# A nanobody against a dinitrogenase iron-molybdenum cofactor biosynthesis protein

The starting design is a nanobody (VHH) modelled against the dinitrogenase iron-molybdenum cofactor biosynthesis protein of Aminobacterium.

Target sequence: MRIAAAVNEPSLTSSIAERFARAPYFVILDEEGTLLETIQNPLLEQGHGAGGAAARLLSKYNIDIVIVPHVGPNAENALKLAGIKYIKAEGLTLKEALIRVKELS

Starting nanobody: QVQLQESGGGLVQAGGSLRLSCAASGSISSKYDMTWYRQAPGKQREWVATMLFGGQPVYASSVEGRFTLSRDNAKNTVYLQMNSLKPEDTAVYYCNLQQRITEYWGQGTQVTVSS

The predicted pose of the binder on its target:
Amino acid sequence: MRIAAAVNEPSLTSSIAERFARAPYFVILDEEGTLLETIQNPLLEQGHGAGGAAARLLSKYNIDIVIVPHVGPNAENALKLAGIKYIKAEGLTLKEALIRVKELS
Amino acid sequence: QVQLQESGGGLVQAGGSLRLSCAASGSISSKYDMTWYRQAPGKQREWVATMLFGGQPVYASSVEGRFTLSRDNAKNTVYLQMNSLKPEDTAVYYCNLQQRITEYWGQGTQVTVSS
């Protein structure tokens, strides 16, 4: 299982970013918390359509689940089209969010 | 427990090179990632580069093409070759190791690039 997360930095103690599309980084991890990919968000400076663009970016990485703070309708629709499930984790660290993902599996 | 020891920092003129090392010791899993971060005075910590478990290095855009990661698996050590250094690269460089949803940090090594 490949788990993506929108984070403020690519570390386990980093907070989940406040906004999915404006996260400074995306990381991809396995169920054991091993980093598989670290992505510096190339879309950070773009204003419009960012949620859909972020979902399309992540679709290139074979993601099963993305950890986000929350998600708007455009991002939700784009994730659905990409076949990517999401879990809301506003206010959590990456480590806490990963534990929650493992508990739901 | 895992301990990380950074080395190789120092003072260098702009355009110069330095090679940092981070040696990991202790109870090291067969699956781990090693990451370099840096922090300049008064700034937030910045991701620099990660040696992923699979052996693939990934870089922040600000250093790509100038910095190169390599790893010696027998020594559990990563090396950061820093070329074409700029004054903006001046920072304390920290090594990080992640395994089994746990992370460990080194004490850092100072890199100073004079203009």
């Amino acid at each position: 299982m490949r788990i993506a997360a929108a984070v403020n930095e690519p570390s386990l103690t980093s907070s989940i970013a406040e906004r999915f599309a404006r996260a400074p980084y995306f990381v991809i991890l396995d169920e054991e918390g091993t980093l598989l990919e670290t992505i510096q968000n190339p879309l950070l400076e773009q204003g419009h359509g960012a949620g859909g663009a972020a979902a399309r970016l992540l679709s290139k990485y074979n993601i099963d689940i993305v950890i986000v703070p929350h998600v708007g309708p455009n991002a939700e629709n784009a994730l659905k089209l990409a076949g990517i499930k999401y879990i809301k984790a506003e206010g959590l660290t990456l480590k806490e969010a990963l534990i929650r993902v493992k508990e739901l599996s | 427990q895992v301990q990380l020891q950074e080395s190789g920092g120092g003072l260098v003129q702009a355009g110069g090179s330095l090679r940092l090392s981070c040696a990991a010791s202790g109870s090291i899993s067969s699956k781990y990632d090693m990451t370099w971060y840096r922090q300049a005075p008064g700034k937030q910590r910045e991701w620099v580069a990660t040696m992923l478990f699979g052996g693939q290095p990934v870089y922040a855009s600000s250093v790509e093409g100038r910095f190169t990661l390599s790893r010696d698996n027998a020594k559990n050590t990563v090396y950061l070759q820093m070329n074409s250094l700029k004054p903006e690269d001046t920072a304390v460089y920290y090594c990080n190791l992640q395994q089994r949803i746990t992370e460990y940090w080194g004490q850092g090594t100072q890199v100073t690039v004079s203009s």

Numbering runs sequentially along each chain, without an antibody scheme, and residues belong to the binder unless assigned to the target. CDR1 and CDR2 lie along the target's D30–L35 loop and the following strand. CDR3 reaches target E32, the helix residue K95 and the E9–T13 loop, which framework residues Y37, R45 and W47 also touch. The effects on binding described here are plausible, but both they and the structures are predicted rather than measured.

## The three CDRs

The first mutant, F53L in CDR2, gives a large predicted loss. F53 rests against target T34, and with leucine the nanobody has no reliable placement. The broad aromatic face may provide a fit that leucine cannot.

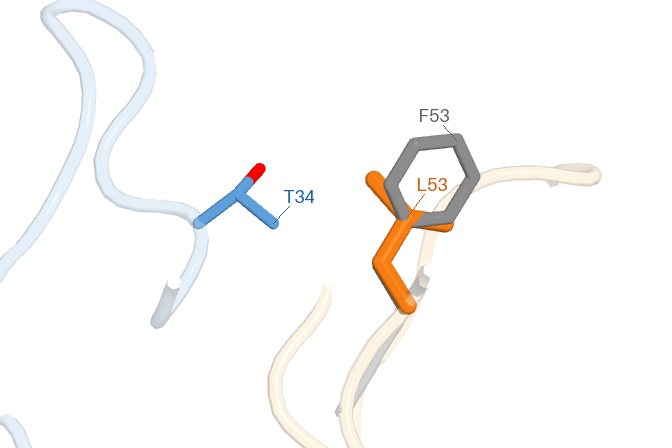
F53L beside target T34, overlaid on the earlier pose, with the old side chain gray, the new one orange and the target blue. In every panel, a dashed line is a polar contact in that particular model; only those that persist from model to model count as bonds in the text.

Together, K31Y, I101L and E103G are predicted to be harmful. Beforehand, K31 forms salt bridges with target D30 and E32, I101 lies against target E32 and K95, and E103 hydrogen-bonds to target L12 and T13. The mutant's pose is uncertain, and no single substitution can be blamed.

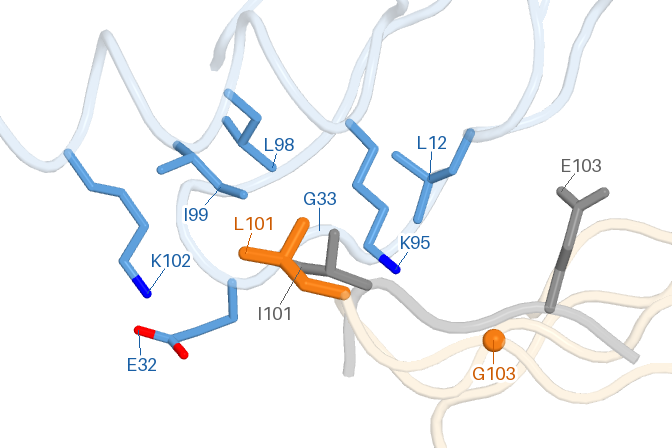
I101L and E103G with target residues including L12, E32 and K95.

D33L in CDR1 is predicted to be very harmful. D33 hydrogen-bonds to the backbone of target L35, while the mutant finds no convincing pose. A bulky nonpolar group may sit poorly against that polar backbone.

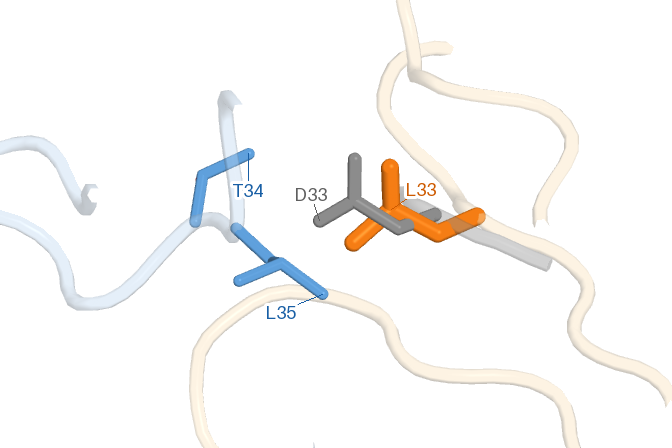
D33L next to target T34 and L35.

L52F brings a large predicted loss. L52 fits against target L35, L36 and E37, where loop becomes strand. No dependable pose emerges with phenylalanine, perhaps because the ring needs more room.

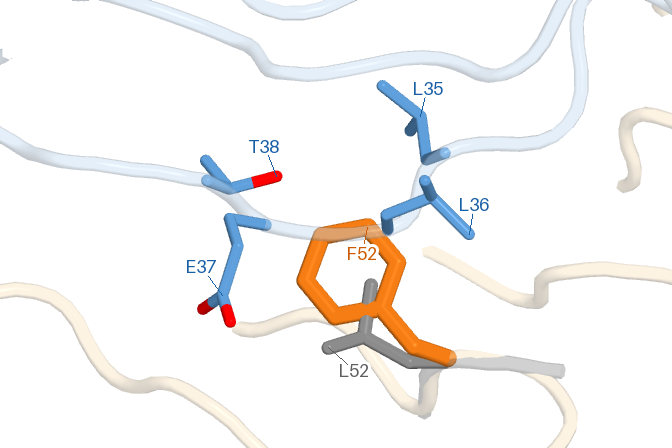
L52F overlaid on the earlier pose, beside target L35 through T38.

Combining T50I, L52R and I101V also produces a large predicted loss, leaving the complex poorly defined. T50 has no stable contact to lose, but arginine brings charge to a packing position and valine shortens the reach toward target E32 and K95. Any of the three could contribute.

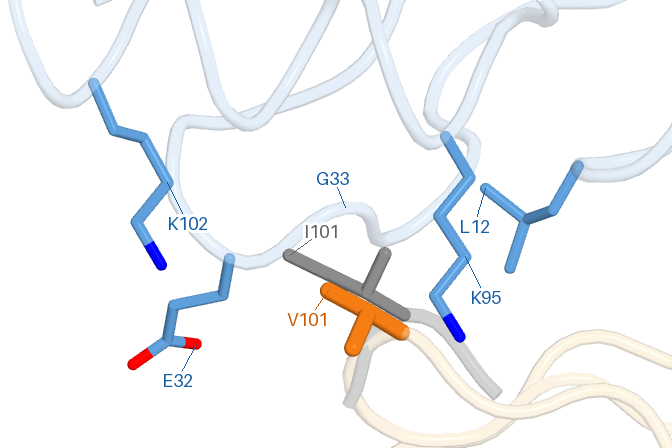
I101V overlaid on the earlier pose, near target E32, K95 and K102.

E103G alone is predicted to be very harmful, more so than the earlier triple containing it. Glycine removes the side chain that bonds to target T13 and the L12 backbone, and the placement becomes unreliable. Lost contact and added flexibility are both possible causes.

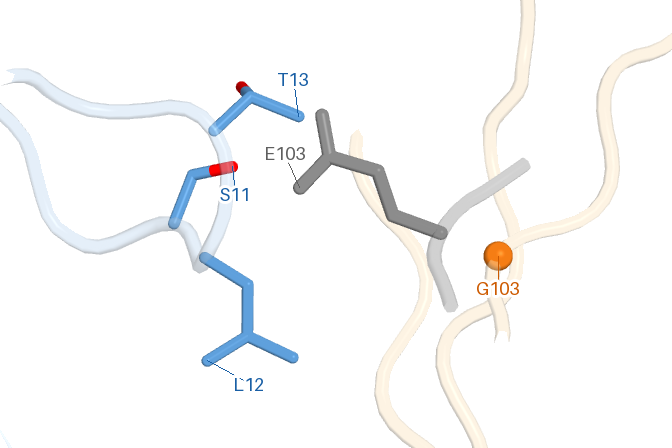
E103G beside target S11, L12 and T13.

K31R yields a predicted gain. Arginine keeps the salt bridge to target D30 but gives up lysine's contacts with target E32 and T34. The framework contacts change too: Y37 trades its bond to the target P10 backbone for bonds to E9 and S11 and packing on T13, while R45 loses target E9 and W47 loses target T38. The benefit may therefore come from how the whole nanobody settles. This mutant replaces the start as the working design.

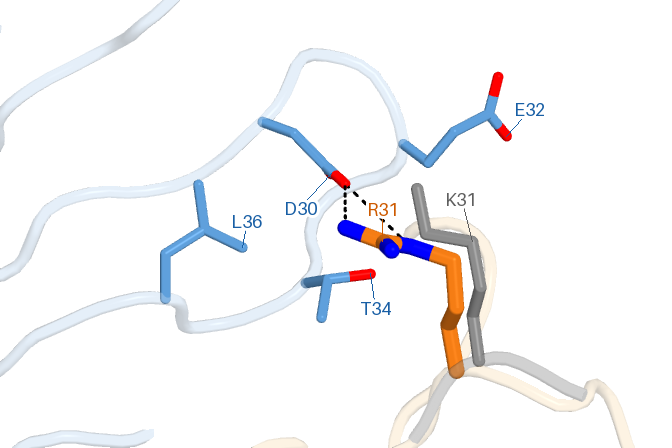
K31R with target D30, E32, T34 and L36.

## CDR3 and CDR1 along the target's loops

Q98E is predicted to be very harmful. Q98 hydrogen-bonds to target S11 and the L12 backbone, and the glutamate mutant cannot be placed with confidence. Exchanging an amide for a negative charge may be costly near this acidic surface, at least with the present neighbours.

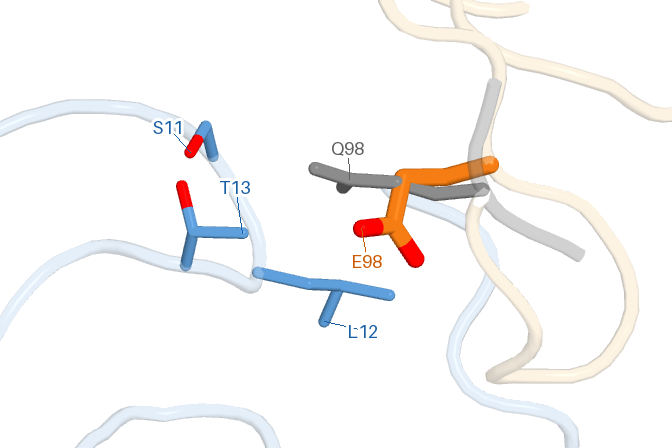
Q98E against target S11, L12 and T13.

R100G causes a large predicted loss. R100 only grazes target E32, so direct contacts do not explain why the mutant lacks a clear pose. Arginine may support the shape or charge balance of CDR3.

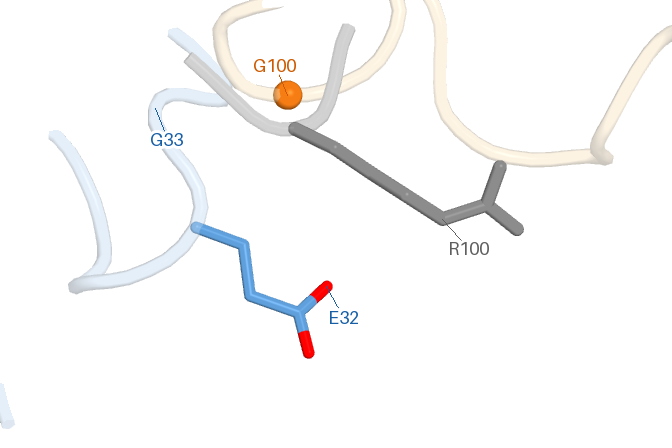
R100G near target E32 and G33.

D33G is predicted to be harmless, with essentially no net change. Position 33 loses its hold on target L35 and Q98 its bond to target S11, while I101 gains contact with target I99. Aspartate thus seems dispensable, suggesting that leucine's problem here is its nonpolar bulk. The working design keeps D33.

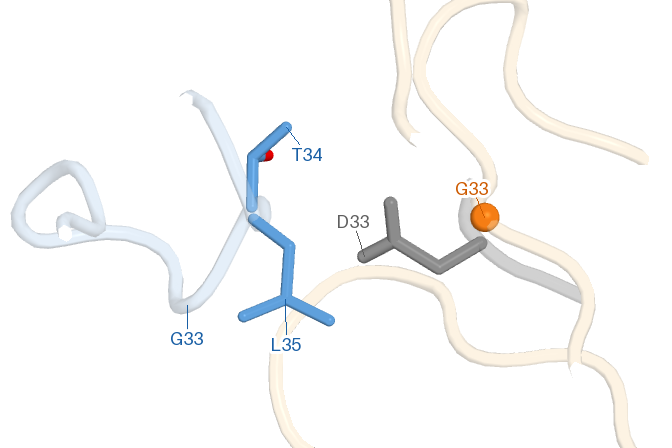
D33G beside target G33, T34 and L35.

With I101T comes a large predicted loss. In the working design, I101 nestles among target E32, K95, L98 and K102, whereas the mutant has no settled pose. Even charged residues offer nonpolar stems to pack against, and threonine is probably too small and polar to use them.

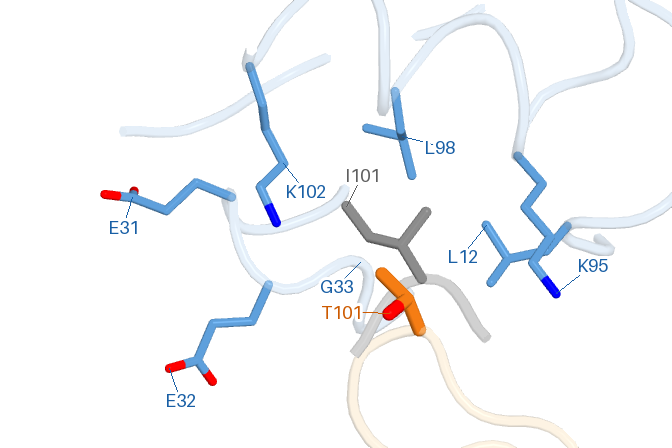
I101T among target residues including E32, K95, L98 and K102.

The combination of Q98E, I101L and E103M is predicted to be harmful. This time E98 retains glutamine's hydrogen bonds. L101 touches target E32 and L98 and bonds to K95, but lacks isoleucine's backbone bond to target E32 and contact with K102. M103 lies against target T13 and K95 without glutamate's bond to T13. This mutant alone cannot separate these effects.

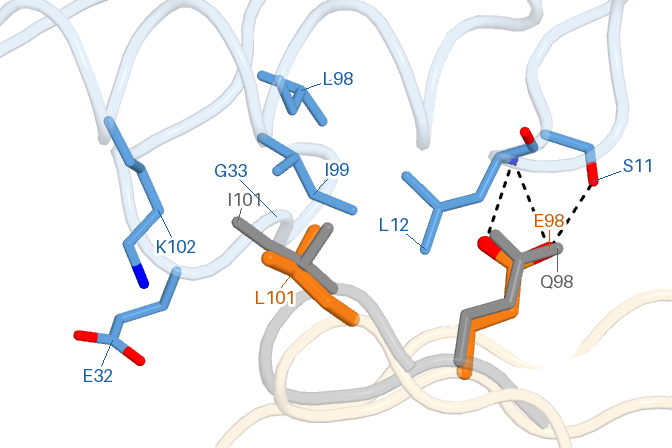
I101L and Q98E with target residues including S11, L12, E32 and L98.

I101Y is predicted to be very harmful. No trustworthy pose replaces isoleucine's fit between target E32 and the helix. Taken with threonine, this suggests a site that prefers a medium-sized aliphatic side chain.

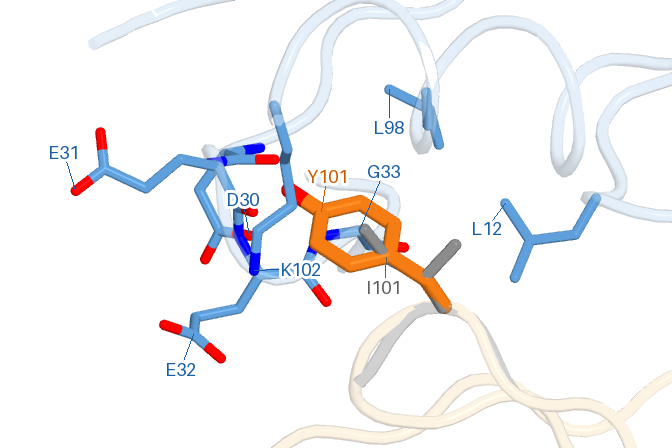
I101Y overlaid on the earlier pose, near target E32, L98 and K102.

Made together, D33N, Q98E and I101L are predicted to be helpful. N33 bonds to the backbone of target G33 as well as L35, plausibly because an amide can both donate and accept hydrogen bonds. E98 preserves glutamine's contacts, and L101 keeps isoleucine's except with target K95. Elsewhere, F53 gains a backbone bond to target L35, and Y37 gains a hydrogen bond to target T13 as E103 loses its own. All three substitutions enter the working design.

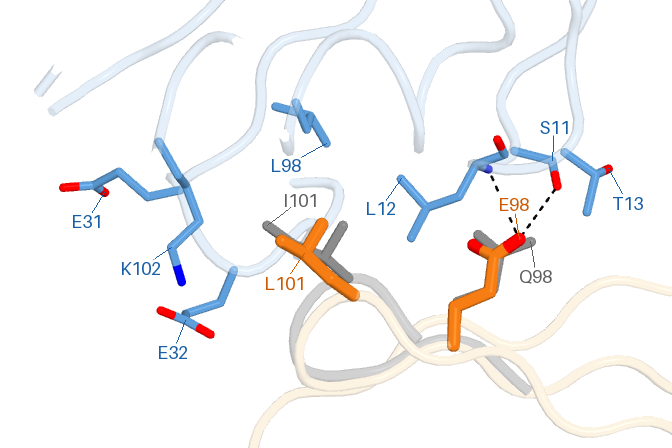
I101L and Q98E with target residues including S11, L12, E32 and K102.

In this background, R100G again gives a large predicted loss. Arginine and glycine alike only brush target E32. F53 loses its backbone bond to target L35 while Q56 gains a bond to the target T38 backbone, hinting at an indirect effect on how the nanobody sits.

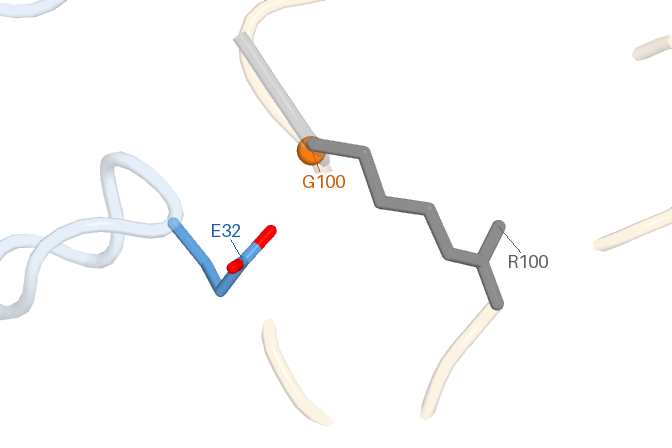
R100G beside target E32.

E103M on its own brings a predicted gain. By now E103 makes only glancing contact with target T13 and K95, so there is little to give up. Methionine lies against target L12 and T13, while Y37 adds packing on target S11 and W105 on target T13. A flexible nonpolar chain apparently suits this spot once glutamate's hydrogen bonds are gone, and the substitution is kept.

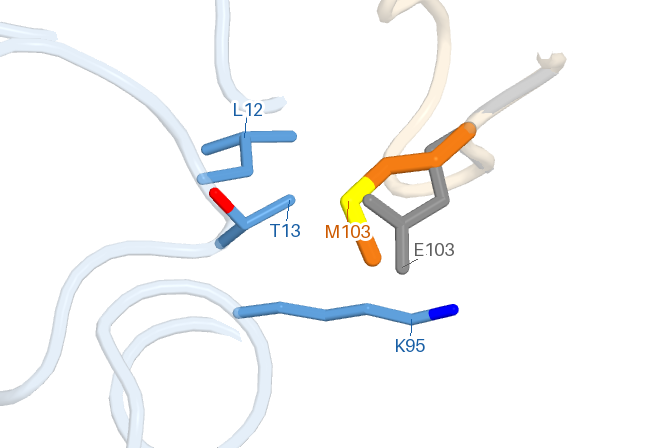
E103M with target L12, T13 and K95.

## The whole interface

The best design carries K31R, D33N, Q98E, I101L and E103M, a large predicted gain over the start, with a confidently modelled interface.

Final nanobody: QVQLQESGGGLVQAGGSLRLSCAASGSISSRYNMTWYRQAPGKQREWVATMLFGGQPVYASSVEGRFTLSRDNAKNTVYLQMNSLKPEDTAVYYCNLEQRLTMYWGQGTQVTVSS

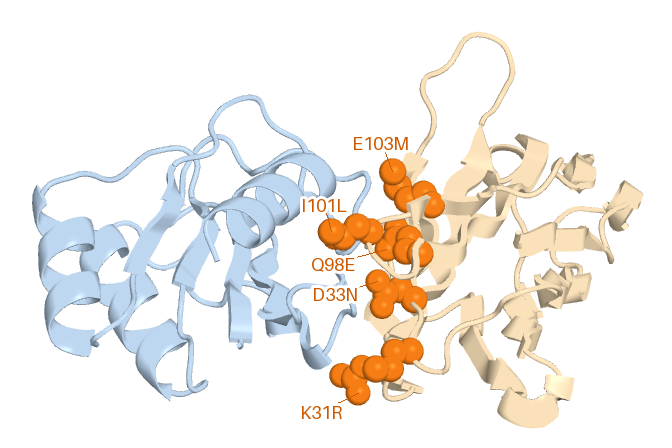
The final complex, with the target pale blue, the binder pale orange and side chains that differ from the start as orange spheres.

Only D33N separates this design from the Q98E, I101L, E103M mutant, which is a predicted loss. That comparison isolates asparagine's benefit in this background. Neither Q98E nor I101L is shown to help by itself.

Along the target's D30–L35 loop and adjoining strand, the predictions favor arginine at binder position 31 to pair with target D30, a small amide at 33 to bond with the backbone, leucine at 52 and phenylalanine at 53. At the target's E9–T13 loop, the favored design uses the framework aromatics Y37, W47 and W105, a hydrogen-bonding side chain at 98 and methionine at 103. Toward the helix, the predictions favor isoleucine or leucine at 101, with R100 retained beside it.

They argue against nonpolar bulk at 33, phenylalanine at 52, leucine at 53, glycine at 100 or 103, and small polar or large aromatic side chains at 101. Glutamate at 98 depends on its company: it is a large predicted loss alone, yet is accommodated alongside N33 and L101.